Side-chain changes in a minibinder against N-alpha-acetyltransferase 60

The target was N-alpha-acetyltransferase 60 from an Alphaproteobacteria bacterium, possibly a single domain of the protein. All structures and outcomes here were computed, so every binding label rests on a predicted interface and none on a measurement.

Target sequence: MTRTSVRVEPATIASKDLLAALHGEIFTSEEQVWNAGSFANLMAMPGMLAWLAVDIQADEDLPVGLALTRFSGDEGEIMTIGVVPTARRGGVAAGLLGEITDHADRSDAGLFLEVAAENDPAIQLYLAHDFTEVGRRKNYYKRRNGDRVDALVLKRNPSGS

Starting design: DREDVEDFLLNFDFAEFFFFGDGDDFPDNPQNDRIFFQQIKMLLRYFPDELSDEEREDLADILEQGGPEARRRFRNIREFADFARDLARR

Modelled complex:
Amino acid sequence: MTRTSVRVEPATIASKDLLAALHGEIFTSEEQVWNAGSFANLMAMPGMLAWLAVDIQADEDLPVGLALTRFSGDEGEIMTIGVVPTARRGGVAAGLLGEITDHADRSDAGLFLEVAAENDPAIQLYLAHDFTEVGRRKNYYKRRNGDRVDALVLKRNPSGS
Amino acid sequence: DREDVEDFLLNFDFAEFFFFGDGDDFPDNPQNDRIFFQQIKMLLRYFPDELSDEEREDLADILEQGGPEARRRFRNIREFADFARDLARR
């Protein structure tokens, strides 16, 4: 299989089963996995957008990533973004982020996200897409094993074009 | 708009997201936390006159601090769900 490009597109409610399958593949059994009902519920929230990344160089179109964003007024938040393990580090996350930032710019909206402070690959990706650190929350998330993880708060301003 | 938010809050299946597993405590899951915080933002944005000063301050504190201590205003997600639905009906 040769992978050279990925198409990113908004998802509709018709894709809820696909989004659930991707979410389960992206996240481990140690984390709560959203099912199709979860996605139907989320996508009913005003301002919520789901995004799909599809590998178009496979023998057939193969969904490999997803993101969930909520836009309200001039503010957007990237609530989740992920890529299936076999497709990581192939530009899929950058493709998702590119389409999301393009959408935010067309809406004249800033973007926020929170990321684990130890997730250097994700942090570098966001910095490369004009996000900057605007805050840090000490011991923000409690993992199921009891450990606490700091969160960085990153913000991107709209480009205006 | 506000009416869409009211409809969403009255129909949102809180149990689907937050009662996963044995308990009805707030889940310790970053993805679910972000959904919870977006609902707090919706309440602050669309129901400013219906919230008391104390309620507004408590919700703002949850957004500013995050984590389990910030949620002390609500003992569990069922209490938050009842609060949100009552607010949407005011």

The 90-residue binder sat on the target mainly through helix 3. From that helix, P30 lay against target Y141, Q31 hydrogen-bonded to target H23 and T80, and I35 nestled among target W34, L42 and M79. Binder R34, Q38 and K41 reached a charged region of the target's strands containing R70, E75, E77 and E114. Alongside, binder V5, F8, F12, E16 and F17 covered the target stretch from G37 to P46, while the backbone of helix 4 hydrogen-bonded to target R137.

Each variant was made from the best design so far, called the parent sequence, and compared with it. Substitution positions always refer to the binder.

1. The first variant combined P to L at position 30 with Q to E at position 39. Predicted affinity fell sharply, and the complex could not be modelled reliably. Both residues belonged to helix 3, where P30 had rested against target Y141 and Q39 against target M45. Losing the rigid proline or placing a charge beside a methionine could each have been costly, but no new contacts were available to decide between them. The starting design remained the parent sequence.

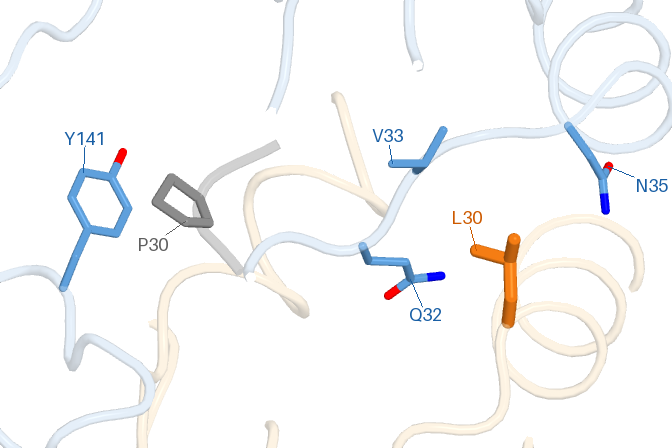
P to L at position 30, overlaid on the earlier design's pose near target Q32, V33, N35 and Y141, with the old side chain gray, the new one orange and target residues blue. Each close-up shows one of several predicted models, with close polar atoms joined by dashes; the text counts only contacts that most of the models share.

2. Two loop residues changed, F to I at position 12 and D to L at position 28. This variant scored far below the parent sequence and again had no dependable placement on the target. Binder F12 had leaned on target N41, whereas D28 had no consistent partner. Those sparse contacts did not explain so large a drop, and neither substitution was kept.

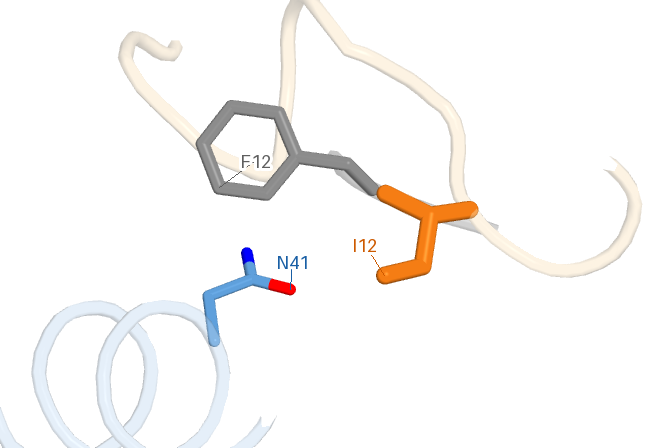
F to I at position 12, overlaid on the earlier design's pose beside target N41.

3. In helix 3, D to Q at position 33 came with F to E at position 37. The pair was predicted to improve binding. Binder D33 had been unengaged and F37 had only grazed target Y140. Now Q33 lay against that tyrosine, while E37 hydrogen-bonded to it and formed a salt bridge with target R137. A carboxylate suits such neighbours, although it also came close to the like-charged target E114. Elsewhere, binder D28 gained a salt bridge to target R148, and binder R34 and E64 each lost a backbone-mediated hydrogen bond. Both substitutions entered the parent sequence.

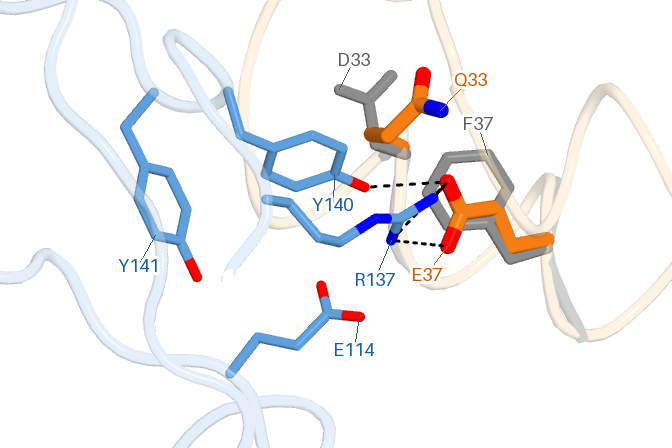
F to E at position 37 and D to Q at position 33, with target E114, R137, Y140 and Y141.

4. Next came P to M at position 30 and Y to F at position 46, both in helix 3. Predicted affinity held about level. Methionine took over the contact with target Y141, so proline did not appear essential. Binder residue 46 only brushed target S72, with or without its hydroxyl. Binder R34 traded a hydrogen bond to the backbone of target M79 for salt bridges with target E77 and E114. The parent sequence stood.

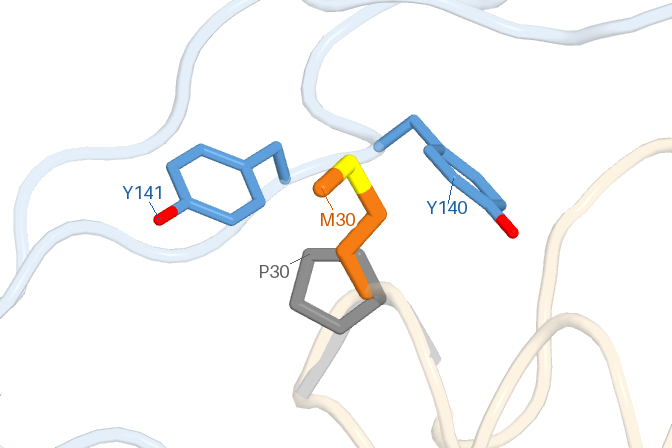
P to M at position 30, with target Y140 and Y141.

5. With F to T at position 12 and Q to Y at position 65, the variant scored about the same as the parent sequence. The small threonine still met target N41, suggesting that this binder loop did not need an aromatic ring there. In helix 4, tyrosine made as little contact with target R137 as glutamine had. Neither change was retained.

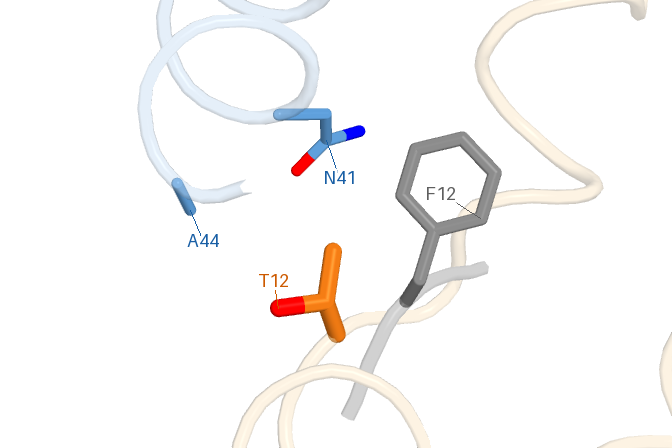
F to T at position 12, with target N41 and A44.

6. L to F at position 9 was paired with N to H at position 32, and predicted affinity rose. Position 9, in helix 1, had no lasting target contact in either form. In helix 3, binder N32 had hydrogen-bonded to target Q32 and W34, and histidine kept only the bond to W34. Binder R34 gained salt bridges with target E77 and E114 while giving up hydrogen bonds to target M79 and Y141. A similar shift had brought no gain in variant 4, so the contacts left the improvement largely unexplained. Both substitutions were carried forward.

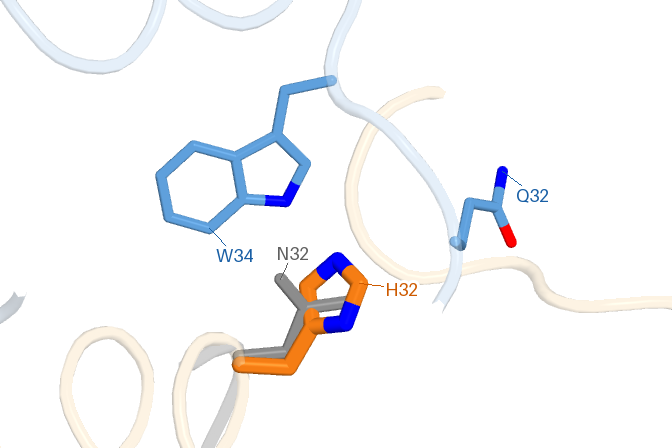
N to H at position 32, with target Q32 and W34.

7. The substitutions D to E at position 13 and E to S at position 37 were predicted to impair binding. Binder loop residue 13 stayed on the fringe of target N41. Serine at position 37, however, lost both the salt bridge to target R137 and the hydrogen bond to target Y140. Read with variant 3, this suggested that the glutamate's partners outweighed its repulsion from target E114, though neither variant changed it alone. The parent sequence kept E37.

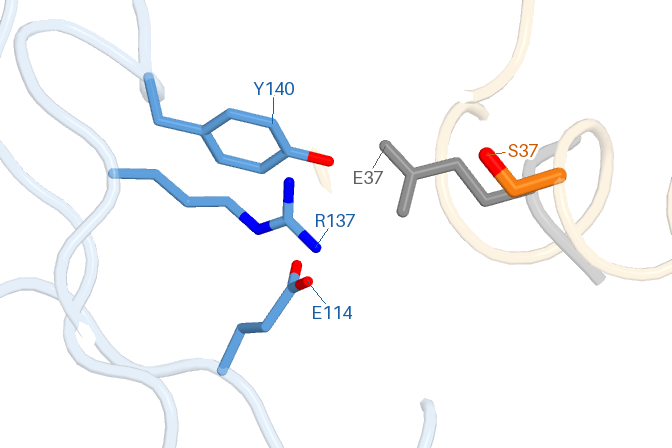
E to S at position 37, with target E114, R137 and Y140.

8. D to S at position 28 and P to Y at position 68 left predicted affinity essentially unchanged. Both were peripheral loop positions. Binder residue 28 skimmed target K142 before and after, and residue 68 found no regular partner. Binder R34 swapped its salt bridges back for hydrogen bonds to target M79 and Y141, apparently at little cost. The variant was set aside.

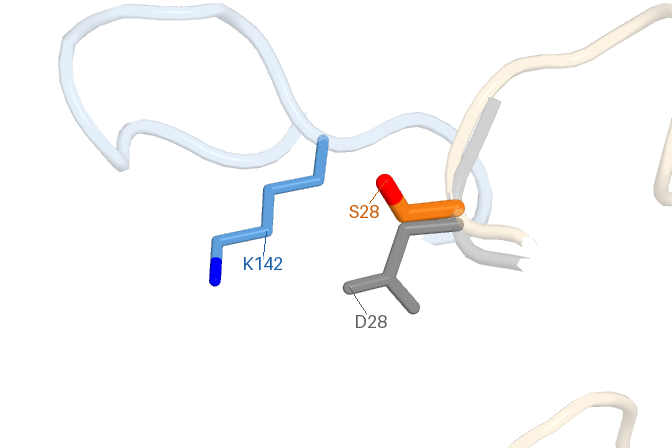
D to S at position 28, with target K142.

9. This variant carried F to M at position 8, E to Q at position 16 and Q to R at position 38. Predicted affinity dropped steeply, with no trustworthy model of the complex. Binder F8 in helix 1 had covered target A44, M45 and P46, while E16 in helix 2 had no stable contact in the parent sequence. Binder Q38 in helix 3 had hydrogen-bonded to both target R70 and E77, which an amide can do because it accepts and donates. Arginine might have been repelled by R70, and the loss of the F8 ring was another plausible cause. All three changes were discarded.

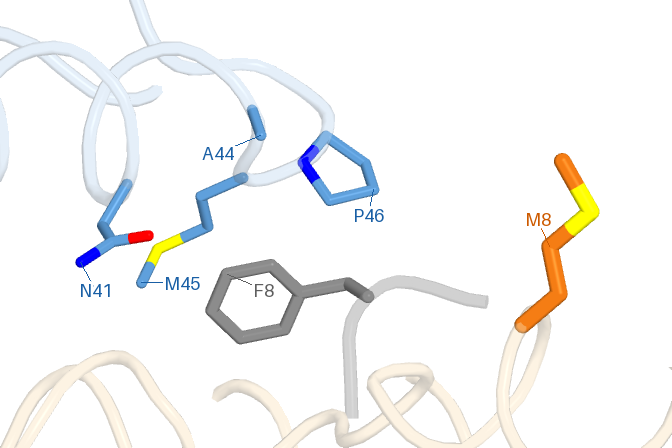
F to M at position 8, overlaid on the earlier design's pose near target N41, A44, M45 and P46.

10. V to Y at position 5, together with P to L at position 30, scored far below the parent sequence. Yet both side chains added contacts. Binder Y5 kept the contact with target P46 and hydrogen-bonded to target R70, while L30 touched target Y140 as well as Y141. Binder R34 lost its salt bridges, but that had been tolerated in variant 8, so the contacts gave no clear cause. Leucine at position 30 had now appeared in two large declines while methionine was tolerated, hinting that its branched shape fitted poorly. The parent sequence was unchanged.

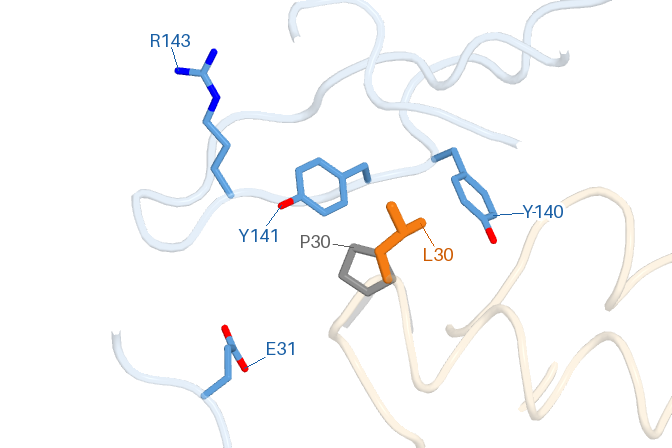
P to L at position 30, with target E31, Y140, Y141 and R143.

11. Two binder phenylalanines were replaced, F to N at position 17 and F to H at position 19. Predicted affinity fell. From helix 2, F17 had lain against target W34, S38 and L42. Asparagine made hydrogen bonds with target S38 and N41 but left the tryptophan and leucine, and binder F12 lost its contact with target N41. Loop residue 19 remained marginal, shifting from target Q32 to N35. The new polar bonds probably could not replace the hydrophobic burial, and the variant was dropped.

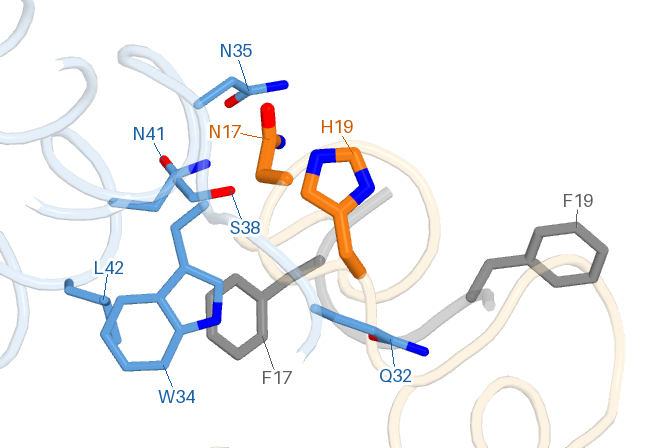
F to N at position 17 and F to H at position 19, with target Q32, W34, N35, S38, N41 and L42.

12. D to E at position 28, Q to M at position 39 and M to L at position 42 together scored above the parent sequence. The longer E28 lay along target K142 and formed a salt bridge with target R148. In helix 3, M39 settled against target M45, which Q39 had by then only grazed, and binder Q38 also reached it. Binder L42 kept the contacts with target M45 and R70 but not P46. Better charge pairing and more nonpolar cover for M45 were both plausible contributors. All three substitutions joined the parent sequence.

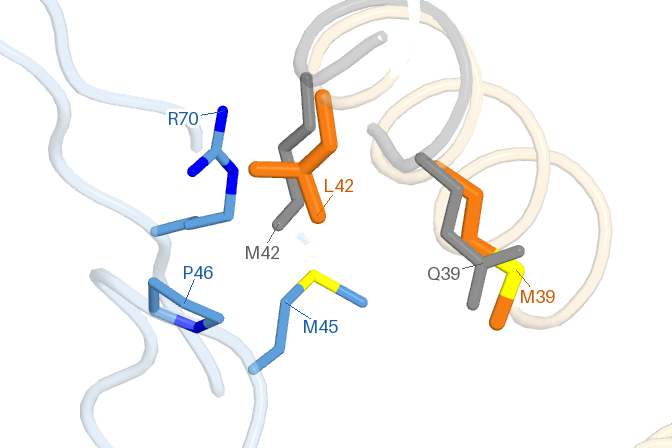
M to L at position 42 and Q to M at position 39, with target M45, P46 and R70.

13. After F to Y at position 8 and D to N at position 13, predicted affinity fell. Binder Y8 preserved the ring's contacts with target A44, M45 and P46 and added a hydrogen bond to the backbone of target N41, a residue that binder N13 still hardly reached. Binder E28 gained a salt bridge to target K142, while P68 left target R148. The hydroxyl may have cost more to remove from water than its bond repaid, but the contacts did not settle the cause. Neither change was kept.

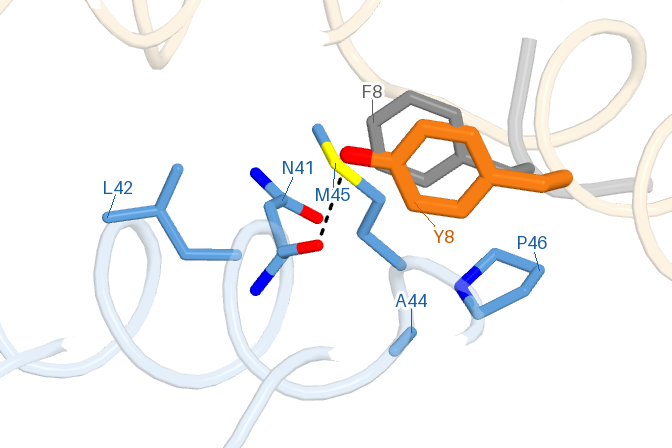
F to Y at position 8, with target N41, L42, A44, M45 and P46.

14. N to T at position 11, I to M at position 35 and L to Y at position 42 were predicted to impair binding severely. Position 11, in helix 1, lost only a faint contact with target N41. Binder M35 still met target L42 and M79 but exchanged target W34 for M45. Binder Y42 reached target P46 and hydrogen-bonded to its backbone, while binder Q38 lost contact with target M45. A poorer fit against W34 or crowding by the tyrosine could have been responsible. The parent sequence stayed as it was.

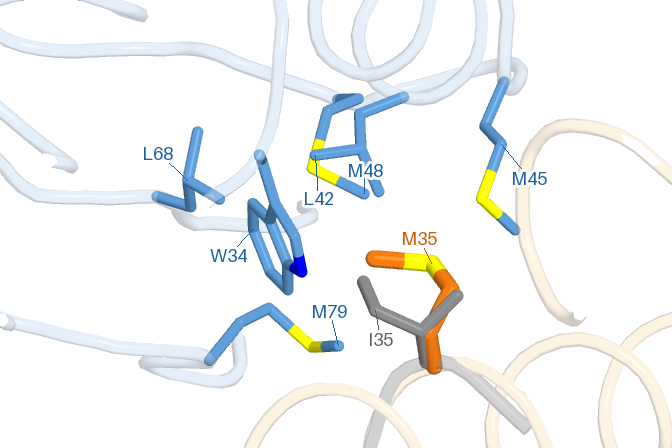
I to M at position 35, with target W34, L42, M45, M48, L68 and M79.

15. With K to R at position 41 and I to M at position 77, predicted affinity rose. In the parent sequence, K41 in helix 3 had formed a salt bridge with target E77, whereas arginine paired with target E75. Its broad guanidinium group may have suited this acidic patch better. Position 77, in helix 5, stayed off the target, though an indirect effect could not be excluded. Both substitutions were kept.

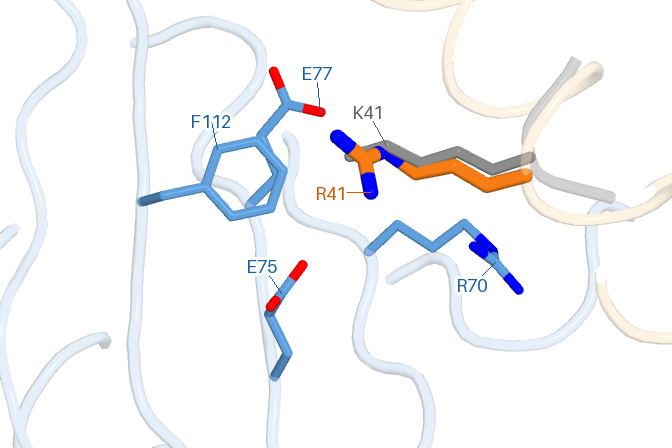
K to R at position 41, with target R70, E75, E77 and F112.

That variant was the best overall. Carrying the substitutions from variants 3, 6, 12 and 15, it scored far above the starting design and had a confidently predicted interface.

Final design: DREDVEDFFLNFDFAEFFFFGDGDDFPENPQHQRIFEQMIRLLLRYFPDELSDEEREDLADILEQGGPEARRRFRNMREFADFARDLARR

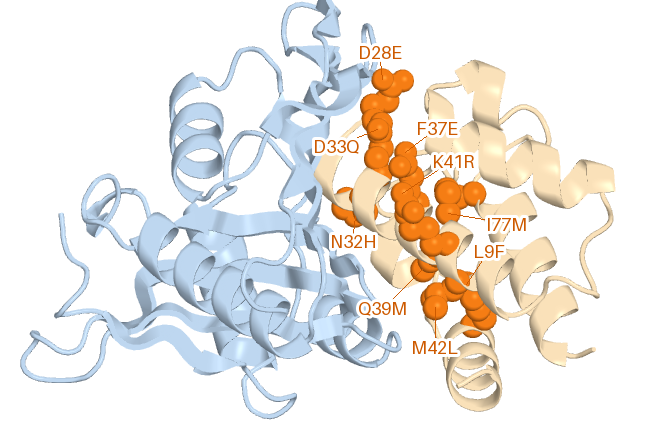
The whole final complex, with the target pale blue, the binder pale orange and side chains that differ from the start as orange spheres.

For this target, the predictions favored a helix 3 matched to both hydrophobic and charged surfaces, though substitutions came in groups and individual preferences remain inferences. On the hydrophobic side, they favored binder F17 and I35 against target W34 and L42, and F8 and L42 around target M45. Small V5 beside target P46 and proline or methionine at position 30 beside target Y141 also fitted.

On the polar side, the predictions favored binder E37 facing target R137 and Y140, R34 and R41 facing the target's E75, E77 and E114, and E28 reaching target R148. Neutral polar residues completed the fit: binder Q31 at target H23 and T80, H32 at target W34, Q33 at target Y140, and Q38 between target R70 and E77.

The changes to treat warily were leucine at position 30, serine at 37, a new charge at 38 or 39, methionine at 8 or 35, asparagine at 17, and tyrosine at 5, 8 or 42. Those last four each added a hydrogen bond in a variant whose predicted affinity fell, so the predictions favored preserving the hydrophobic fit over adding a polar contact within it.